# Mutating an antibody Fv against a bacterial GDP-mannose pyrophosphatase

The starting design is an antibody Fv modelled across two neighboring patches of a bacterial GDP-mannose pyrophosphatase.

Target: MAQGDYGTLVPPWRVGPTREIAKTRMFTLNEHRCESPATGRAGDFVFLDTADWCNVAALTPDGHVVMIEQFRHGLGEVTLELPGGIVDPGETPAAACERELLEETGYAGARVEMIGVVSANPAMQNNRVHTGLVRNAVLKGSQHLDGSEEIAVRLVKLTEVPALVARGVIHHSLVVAAFYHLALRGWAHHVS

Starting design: VH: QVQLQQSGPELVRPGASVKISCKASGYTFTRKAMNWVKQRPGQGLEWIGWIYPGSGDTKYNEKFKGKATLTVDKSSSTAFMQLSSLTSEDSAVYFCATLPSLSEYYWGQGTTVTVSS VL: DIVMTQAAFSNPVTLGTSASISCRSSKSLFQSFGIRKLYWYLQRPGQSPQLLIYRLSLRGSGVPDRFSGSGSGTDFALRISRVEAEDVGVYYCGQADDESATFGTGTKLELK

Here is the predicted structure of the unmutated complex.
């Protein structure tokens, strides 16, 4: 569904030339010149240029969502998340969802339905996060993890997810956003 | 090196069909969408559609539904576009293109199709 | 449908001076569902298009820093500082989301 003509009350700043500050394997750190149309003030603003990401809610026939546990080095904690990862350049978000689900969990199901897109962190990053839904997910094989990935699969009853979010057990912002997209489709609260 | 090598020029009659090819090398063919673009003489670029070789998924510009059909042969890393019911409006150069990284976009050399009675 | 509009010709420029090429979209590219990205391409005579700018203002790999992109909302520009003879050609803006793409009508850069 397009949000088309919602409009803005804040005039967008004019985005000008970009300068690369640093490059890593995962992203480039950049600075771009922006000018306010309201005041004429200009400034240099830092941002990360990175590929889009995806996550996927895979639902088993018996009412569970396929989740994972992973240590997140940035936070220094193990987090309860949805399977997902980078949408490789040139790869479709749907393909990335199915690939990451299979690689990280060994699960596969019905053809993925793309259900939402959010900004990862619009203050500092220019990438989007695409959420897919896979119905009738079943274990099809073993995990195929990269050498540095340590991921445990955890099946969570879909009906328990709202409480896990409310209690802060599920606290990864992009995972919460993915479950909100699921809820908008009306089934997170109606599975019995 | 990424390379997209397209088939040679085609001279065809109105009402016929033509199938042009785009052979890819230098990247994982099944992991990148292949786009097709039309350019008539003296005119701009029109996006026709894409095919994702790994799944066979396609998306078409509505203008080209029924005109263009996109397929792939994974074993030869080759994408194909078939144009049907040719008219003089289909005389153009056709490009394949793919995006192997955020900052790189590779185009084939183009295939000229001339529809002449 | 997003329509991308460009003037057919730029103002003619002298070698070594700057040029600016404008592109206008029929709807804002920053607020559309499906998040649309803005690109610039150069097509030199007899050649395939070449990526210059992606994501509004980031230069493609190997593109000289005399090319820069800018804009907001519906108004976008490509600036070429120190125009060289090899910069002659047709410049296309383009927008894309994950499912579709649209090119601008093209602007021919001419030298005096």
């Amino acid at each position: 569904m397009a949000q088309g003509d919602y409009g803005t009350l804040v005039p967008p700043w004019r985005v000008g030339p970009t300068r690369e500050i640093a490059k890593t394997r995962m992203f480039t750190l950049n600075e771009h010149r922006c000018e306010s149309p309201a005041t004429g003030r200009a400034g240099d603003f830092v941002f990360l240029d990175t590929a889009d990401w995806c996550n996927v809610a895979a639902l088993t026939p018996d009412g569970h969502v396929v989740m994972i546990e992973q240590f997140r080095h940035g936070l220094g904690e193990v987090t309860l998340e949805l399977p997902g990862g980078i949408v490789d350049p040139g790869e479709t978000p749907a393909a990335a969802c199915e690939r990451e689900l299979l690689e990280e969990t060994g699960y596969a199901g019905a053809r993925v339905e793309m259900i939402g897109v959010v900004s990862a962190n619009p203050a500092m990053q220019n990438n989007r996060v695409h959420t897919g839904l896979v119905r009738n997910a079943v274990l099809k094989g073993s995990q195929h993890l990269d050498g540095s990935e340590e991921i445990a699969v955890r099946l969570v009853k879909l009906t328990e997810v709202p409480a896990l979010v409310a209690r802060g057990v599920i606290h990864h912002s992009l995972v919460v956003a993915a479950f909100y997209h699921l809820a908008l489709r009306g089934w997170a609260h109606h599975v019995s | 090196q990424v390379q997209l090598q397209q088939s040679g020029p085609e001279l065809v009659r109105p009402g016929a069909s033509v199938k042009i090819s785009c052979k890819a090398s230098g990247y994982t063919f099944t992991r990148k969408a292949m786009n097709w673009v039309k350019q008539r003489p003296g005119q701009g670029l029109e996006w026709i559609g894409w095919i994702y070789p790994g799944s066979g998924d396609t998306k078409y510009n509505e203008k080209f539904k029924g005109k263009a059909t996109l397929t792939v042969d994974k074993s030869s890393s080759t994408a194909f576009m078939q144009l049907s019911s040719l008219t003089s409006e289909d005389s153009a150069v056709y490009f394949c293109a793919t995006l192997p990284s955020l900052s790189e976009y590779y185009w084939g050399q183009g295939t000229t199709v001339t529809v002449s009675s | 449908d997003i329509v991308m509009t460009q003037a057919a010709f730029s103002n003619p420029v002298t070698l070594g001076t700057s040029a600016s090429i404008s592109c206008r979209s029929s709807k804002s590219l920053f607020q559309s569902f499906g998040i649309r990205k803005l690109y610039w391409y150069l097509q030199r005579p007899g050649q395939s298009p070449q990526l210059l700018i992606y994501r509004l203002s980031l230069r493609g790999s190997g593109v000289p820093d005399r090319f820069s992109g800018s804009g907001s909302g519906t108004d976008f520009a490509l600036r070429i500082s120190r125009v060289e003879a090899e910069d002659v050609g047709v410049y296309y803006c383009g927008q894309a989301d994950d499912e579709s793409a649209t090119f601008g009508t093209g602007t021919k850069l001419e030298l005096k």

Numbering runs sequentially along each chain rather than following an antibody scheme. The heavy chain holds the target's Asp88 to Thr92 loop and reaches its Arg111. The light chain lies along the target's Val15 to Thr18 strand and sets basic side chains against its Asp49 and Asp52.

All structures and outcomes here are computed, and none is confirmed by experiment. Each design is compared with the reference, the best so far.

## 1. Light-chain Ser57 to Pro

Ser57, in CDR-L2, hydrogen-bonds to the target's Thr18. The proline design ranks far lower, and its placement is uncertain. Proline has no hydrogen-bond donor and constrains the backbone, either of which could unsettle this loop.

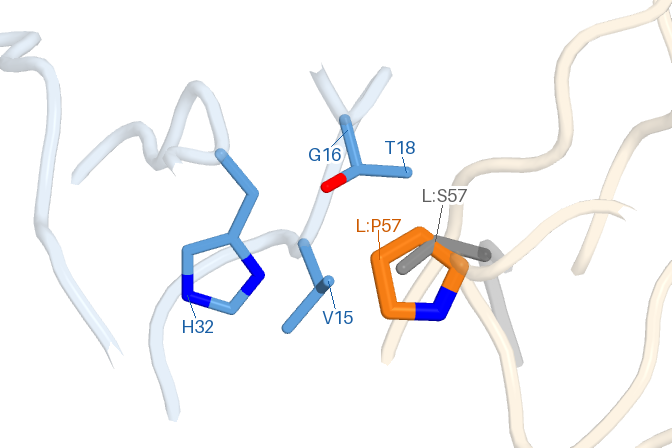
Light-chain Ser57 to Pro near target Val15 and Thr18, with the old side chain gray, the new one orange and target residues blue. Here and below, any dashes link polar atoms that lie close in one sampled model; the discussion ignores those that don't recur across predictions.

## 2. Heavy-chain Asp57 to Ser

This CDR-H2 aspartate forms a salt bridge with the target's Arg111. With serine, predicted affinity is much lower and no reliable pose emerges. A short, neutral hydroxyl probably cannot replace the charge pairing.

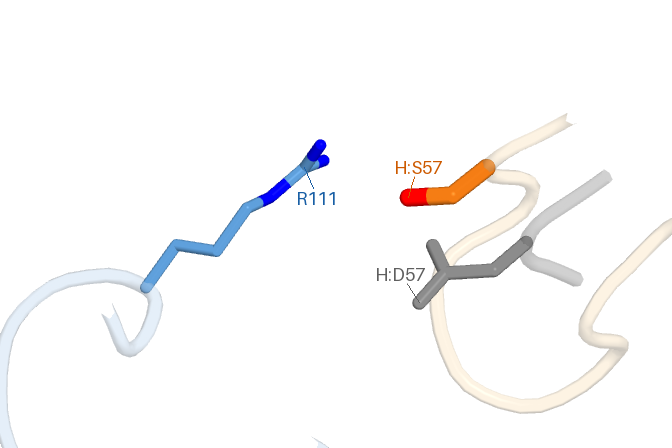
Heavy-chain Asp57 to Ser beside target Arg111.

## 3. Heavy-chain Arg31 to Phe and Ser55 to Thr, light-chain Arg55 to Ser and Arg59 to Asn

Arg31 pairs with the target's Asp88 and Glu91, and Arg55 with its Asp49 and Asp52. Ser55 grazes target Arg111, and Arg59 grazes target Thr18. The design is far inferior by the score and cannot be docked with confidence. Stripping charge partners from both acidic patches is a plausible cause, though no single mutation can be blamed.

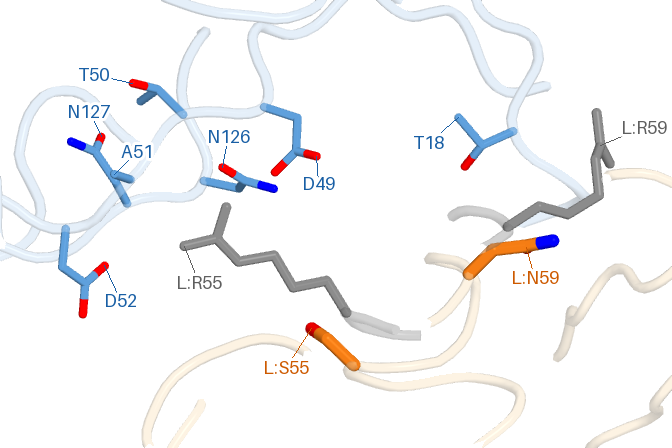
Light-chain Arg55 to Ser and Arg59 to Asn with target Thr18, Asp49 and Asp52.

## 4. Light-chain Ile35 to Gln

Ile35, in CDR-L1, rests against the target's Arg128. The ranking is essentially unchanged, and the reference stays. Glutamine makes the same contact, suggesting that it need not be hydrophobic.

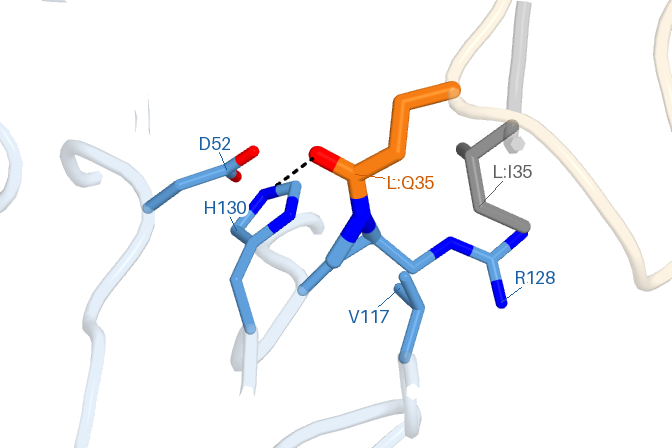
Light-chain Ile35 to Gln near target Arg128.

## 5. Light-chain Arg55 to Phe

Besides its salt bridges, this CDR-L2 arginine hydrogen-bonds to the target's Asn126 and Thr50 backbone. The mutant is predicted to bind far more weakly, with no dependable pose. A phenyl ring offers neither charge nor donors, so this polar network is probably lost.

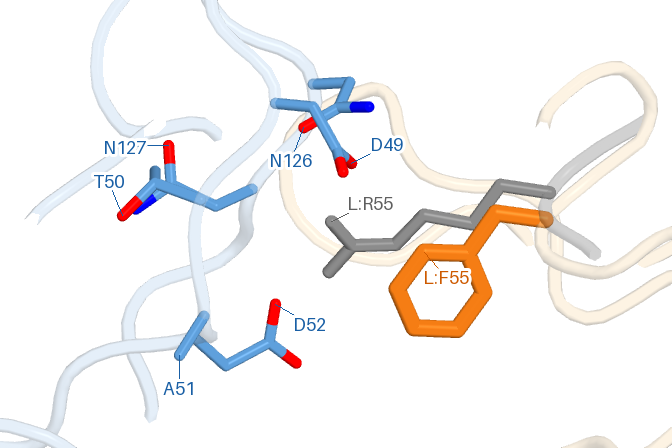
Light-chain Arg55 to Phe, overlaid on the reference pose, near target Asp49, Asp52 and Asn126.

## 6. Heavy-chain Ser101 to Thr and Leu102 to Tyr, light-chain Ser57 to Asp and Asp98 to Ser

In CDR-H3, Ser101 brushes the target's Pro89, while Leu102 nestles against its Thr50, Ala51 and Pro89. Ser57 bonds to target Thr18, and Asp98 sits near the like-charged target Asp52. This combination ranks much lower, and its pose is unresolved. Tyrosine may crowd the leucine's niche, or the Thr18 bond may suffer, but the effects cannot be separated.

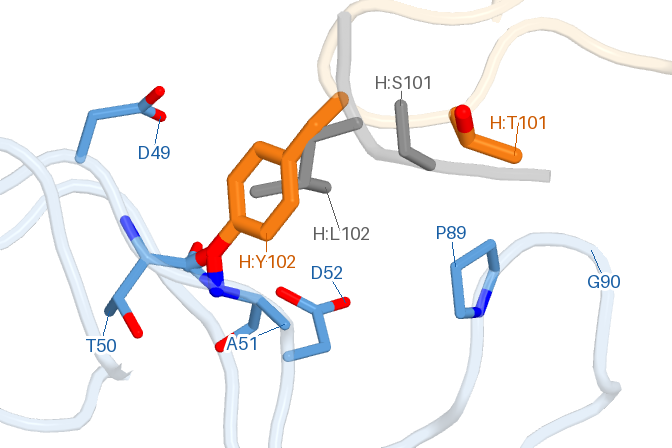
Heavy-chain Ser101 to Thr and Leu102 to Tyr near target Thr50, Ala51 and Pro89.

## 7. Heavy-chain Ser101 to Arg

Ser101 has only its glancing contact with the target's Pro89. Arginine is expected to hurt badly, and the complex has no trustworthy arrangement. So slight a contact does not explain the loss, but the position may lack room for a larger side chain.

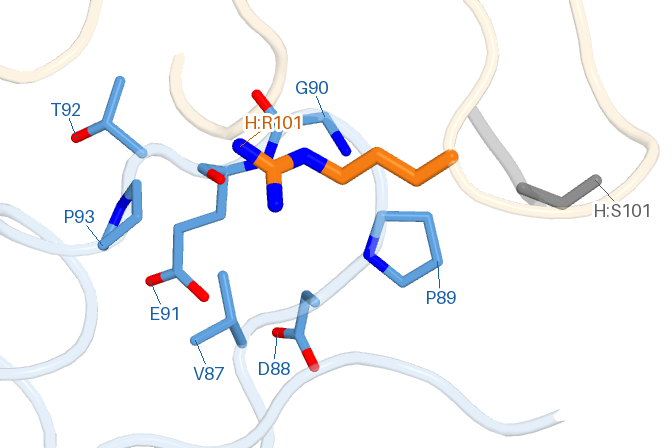
Heavy-chain Ser101 to Arg, overlaid on the reference pose, by target Asp88, Pro89 and Gly90.

## 8. Heavy-chain Ala33 to Ile

Ala33, in CDR-H1, makes a backbone-to-backbone hydrogen bond with the target's Gly90. Predicted affinity is higher, and this design becomes the reference. Isoleucine keeps the bond and also lies against Gly90, although heavy-chain Leu99 loses its own backbone bond to that residue. Glycine leaves the target backbone exposed, and a larger aliphatic group probably covers it better.

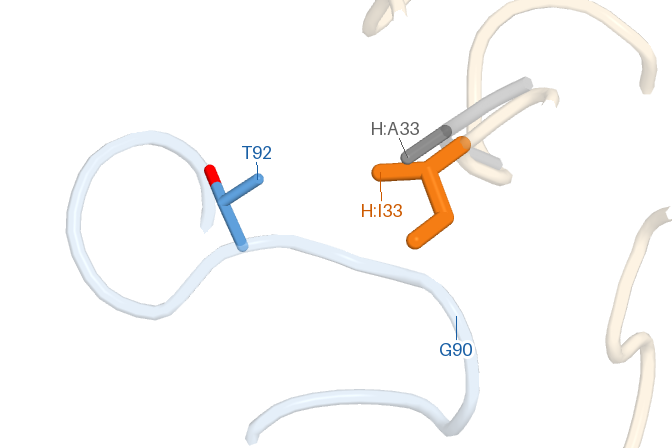
Heavy-chain Ala33 to Ile beside target Gly90 and Thr92.

## 9. Heavy-chain Pro100 to Val

Pro100, in CDR-H3, only skims the target's Pro89. The valine design is superior by the score and is carried forward with Ile33. Its contact is just as faint, so the gain may come from the loop's conformation rather than from direct packing.

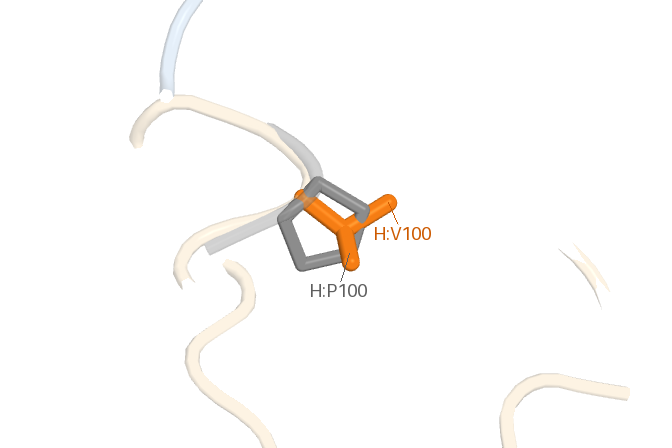
Heavy-chain Pro100 to Val, with no target residue close enough to draw.

## 10. Light-chain Ser32 to Ile, Phe33 to Leu, Arg55 to Asp and Ser57 to Trp

Ser32 grazes the target's Gln3, and Phe33 contacts its Gln3 and Val117. Arg55 holds the target's Asp49 and Asp52, and Ser57 its Thr18. Predicted affinity falls steeply.

Ile32 and Leu33 make no lasting contact. Asp55 still bonds to target Asn126 but faces the like charge of Asp49. Trp57 trades the hydrogen bond for packing against target Val15 and His32, while light-chain Leu56 loses Val15. The charge reversal is a likely contributor.

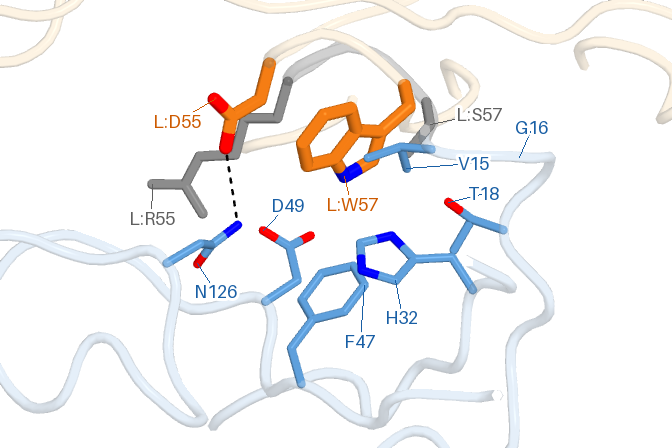
Light-chain Arg55 to Asp and Ser57 to Trp near target Val15, His32 and Asp49.

## 11. Light-chain Ile35 to Glu

Ile35 still leans on the target's Arg128. The design ranks about level with the reference and is not kept. Glutamate forms no salt bridge or other steady contact, so the isoleucine's packing appears dispensable.

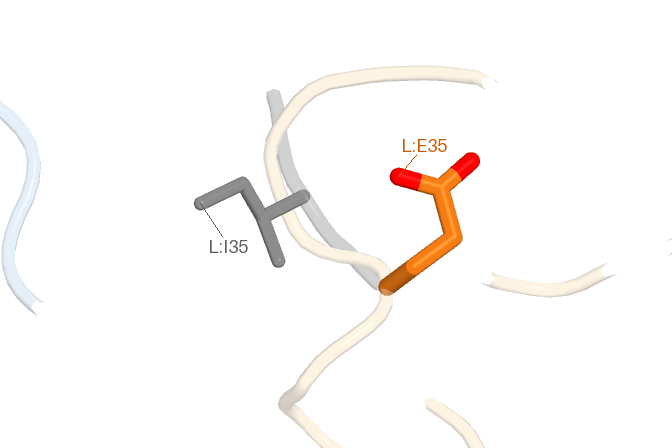
Light-chain Ile35 to Glu, with the earlier binder overlaid on the new pose and no target residue close enough to draw.

## 12. Heavy-chain Arg31 to Tyr, light-chain Ser32 to Val, Leu56 to Phe and Arg59 to Tyr

Arg31 bridges the target's Asp88 and Glu91, and Leu56 sits against its Val15. Ser32 and Arg59 lightly touch target Gln3 and Thr18, respectively. Together the mutations are expected to hurt severely.

Tyr31 merely brushes target Gly90 and Glu91, Val32 and Phe56 have no stable contact, and Tyr59 remains marginal. The lost salt bridges and Val15 packing could both matter.

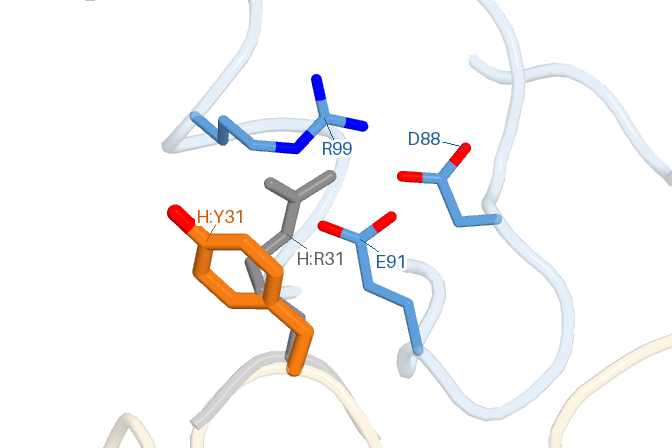
Heavy-chain Arg31 to Tyr with target Asp88, Glu91 and Arg99.

## 13. Light-chain Ile35 to Gln

This mutation, at the contact with the target's Arg128, now comes alongside heavy-chain Ile33 and Val100. The score shows no real difference, so the reference stands. Glutamine again lies against Arg128, consistent with a tolerant position.

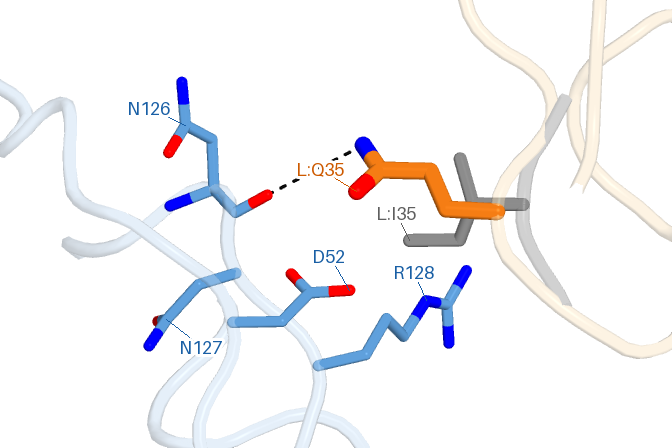
Light-chain Ile35 to Gln near target Asn126 and Arg128.

## 14. Heavy-chain Arg31 to Glu and Lys32 to Glu, light-chain Arg55 to Ser and Leu56 to Met

Both arginines pair with target aspartates, Lys32 bonds to the target's Pro89 backbone, and Leu56 covers its Val15. The design is predicted to bind much more weakly and has no convincing placement. The new glutamates would probably repel the target's Asp88 and Glu91, compounding the loss of Arg55.

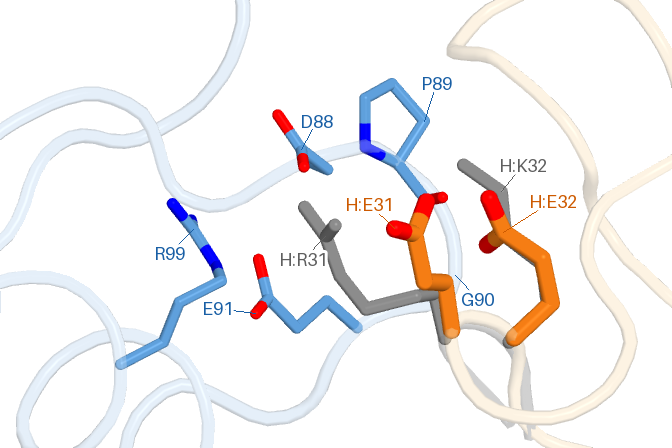
Heavy-chain Arg31 to Glu and Lys32 to Glu, overlaid on the reference pose, near target Asp88, Pro89 and Glu91.

## 15. Heavy-chain Leu99 to Gln and Val100 to Met, light-chain Ser32 to Gly and Ile35 to Pro

Leu99 and Val100 are in slight contact with the target's Pro89, and Leu99 also with its Gly90. Ser32 skims target Gln3, and Ile35 meets target Arg128. The design ranks higher and becomes the reference, with all four mutations kept.

Gln99 now presses against Pro89, Met100 and Gly32 remain peripheral, and Pro35 has no persistent contact. Nearby, light-chain Gln31 gains target Gly4, Phe33 gains target Ser119, and Arg36 forms a salt bridge with target Asp52. Glycine and proline may reshape CDR-L1, but no mutation can be credited alone.

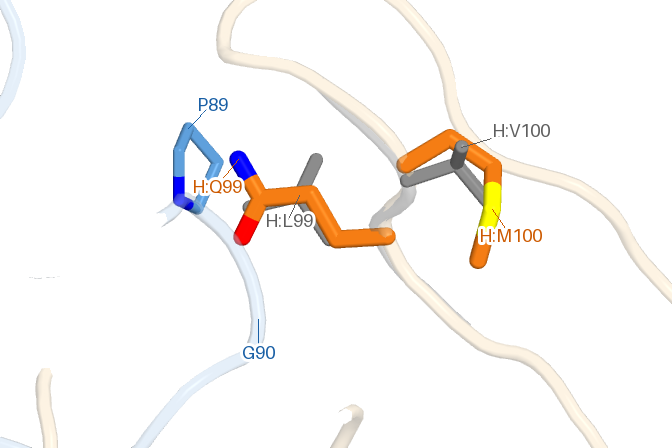
Heavy-chain Leu99 to Gln and Val100 to Met beside target Pro89 and Gly90.

## 16. Heavy-chain Asp57 to Thr, light-chain Arg55 to Lys, Leu56 to His and Asp98 to Thr

Asp57 pairs with the target's Arg111, and Asp98 now pairs with its Arg128. Arg55 engages target Asp49, Thr50 and Asn126, and Leu56 touches target Val15. By the score, the result is far inferior.

Lys55 keeps Asp49 and Thr50 but loses Asn126, while both threonines and His56 disengage. Light-chain Phe33 shifts from target Ser119 and Arg128 to Tyr6 and Thr8, and Gln31 loses target Gly4. The missing salt bridges probably contribute, so lysine cannot be judged separately.

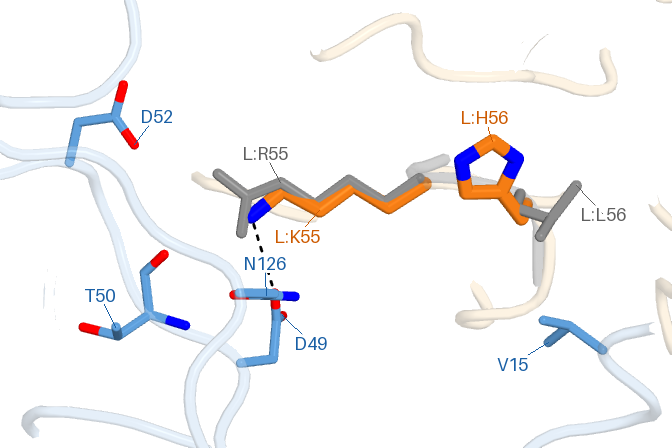
Light-chain Arg55 to Lys and Leu56 to His near target Val15, Asp49 and Asn126.

## The best design and what the target wants

Design 15 is the best overall, ranking far above the start with a confidently predicted interface. It carries heavy-chain Ile33, Gln99 and Met100 and light-chain Gly32 and Pro35.

Final design: VH: QVQLQQSGPELVRPGASVKISCKASGYTFTRKIMNWVKQRPGQGLEWIGWIYPGSGDTKYNEKFKGKATLTVDKSSSTAFMQLSSLTSEDSAVYFCATQMSLSEYYWGQGTTVTVSS VL: DIVMTQAAFSNPVTLGTSASISCRSSKSLFQGFGPRKLYWYLQRPGQSPQLLIYRLSLRGSGVPDRFSGSGSGTDFALRISRVEAEDVGVYYCGQADDESATFGTGTKLELK

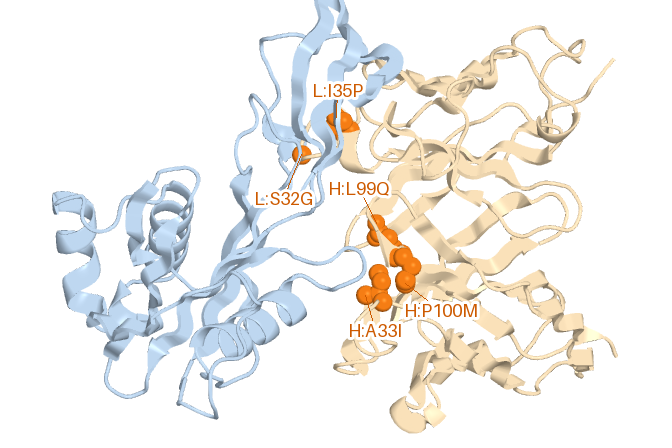
The final complex, with the target pale blue, the binder pale orange and side chains that differ from the start as orange spheres.

The predictions favor matched charges: light-chain Arg55 at the target's Asp49, heavy-chain Asp57 at its Arg111 and, on evidence from combined mutations only, heavy-chain Arg31 at its Asp88 and Glu91. The best model adds light-chain Arg36 at target Asp52 and light-chain Asp98 at target Arg128.

They also favor a larger aliphatic residue at heavy-chain 33 over the target's Gly90, and a small hydrogen-bonding one at light-chain 57 beside its Thr18. Light-chain Leu56 and heavy-chain Leu102 supply hydrophobic contacts, though neither is tested alone. Light-chain 35 and heavy-chain 100 accept variation. The changes to avoid are neutralizing or reversing the paired charges, proline at light-chain 57 and arginine at heavy-chain 101.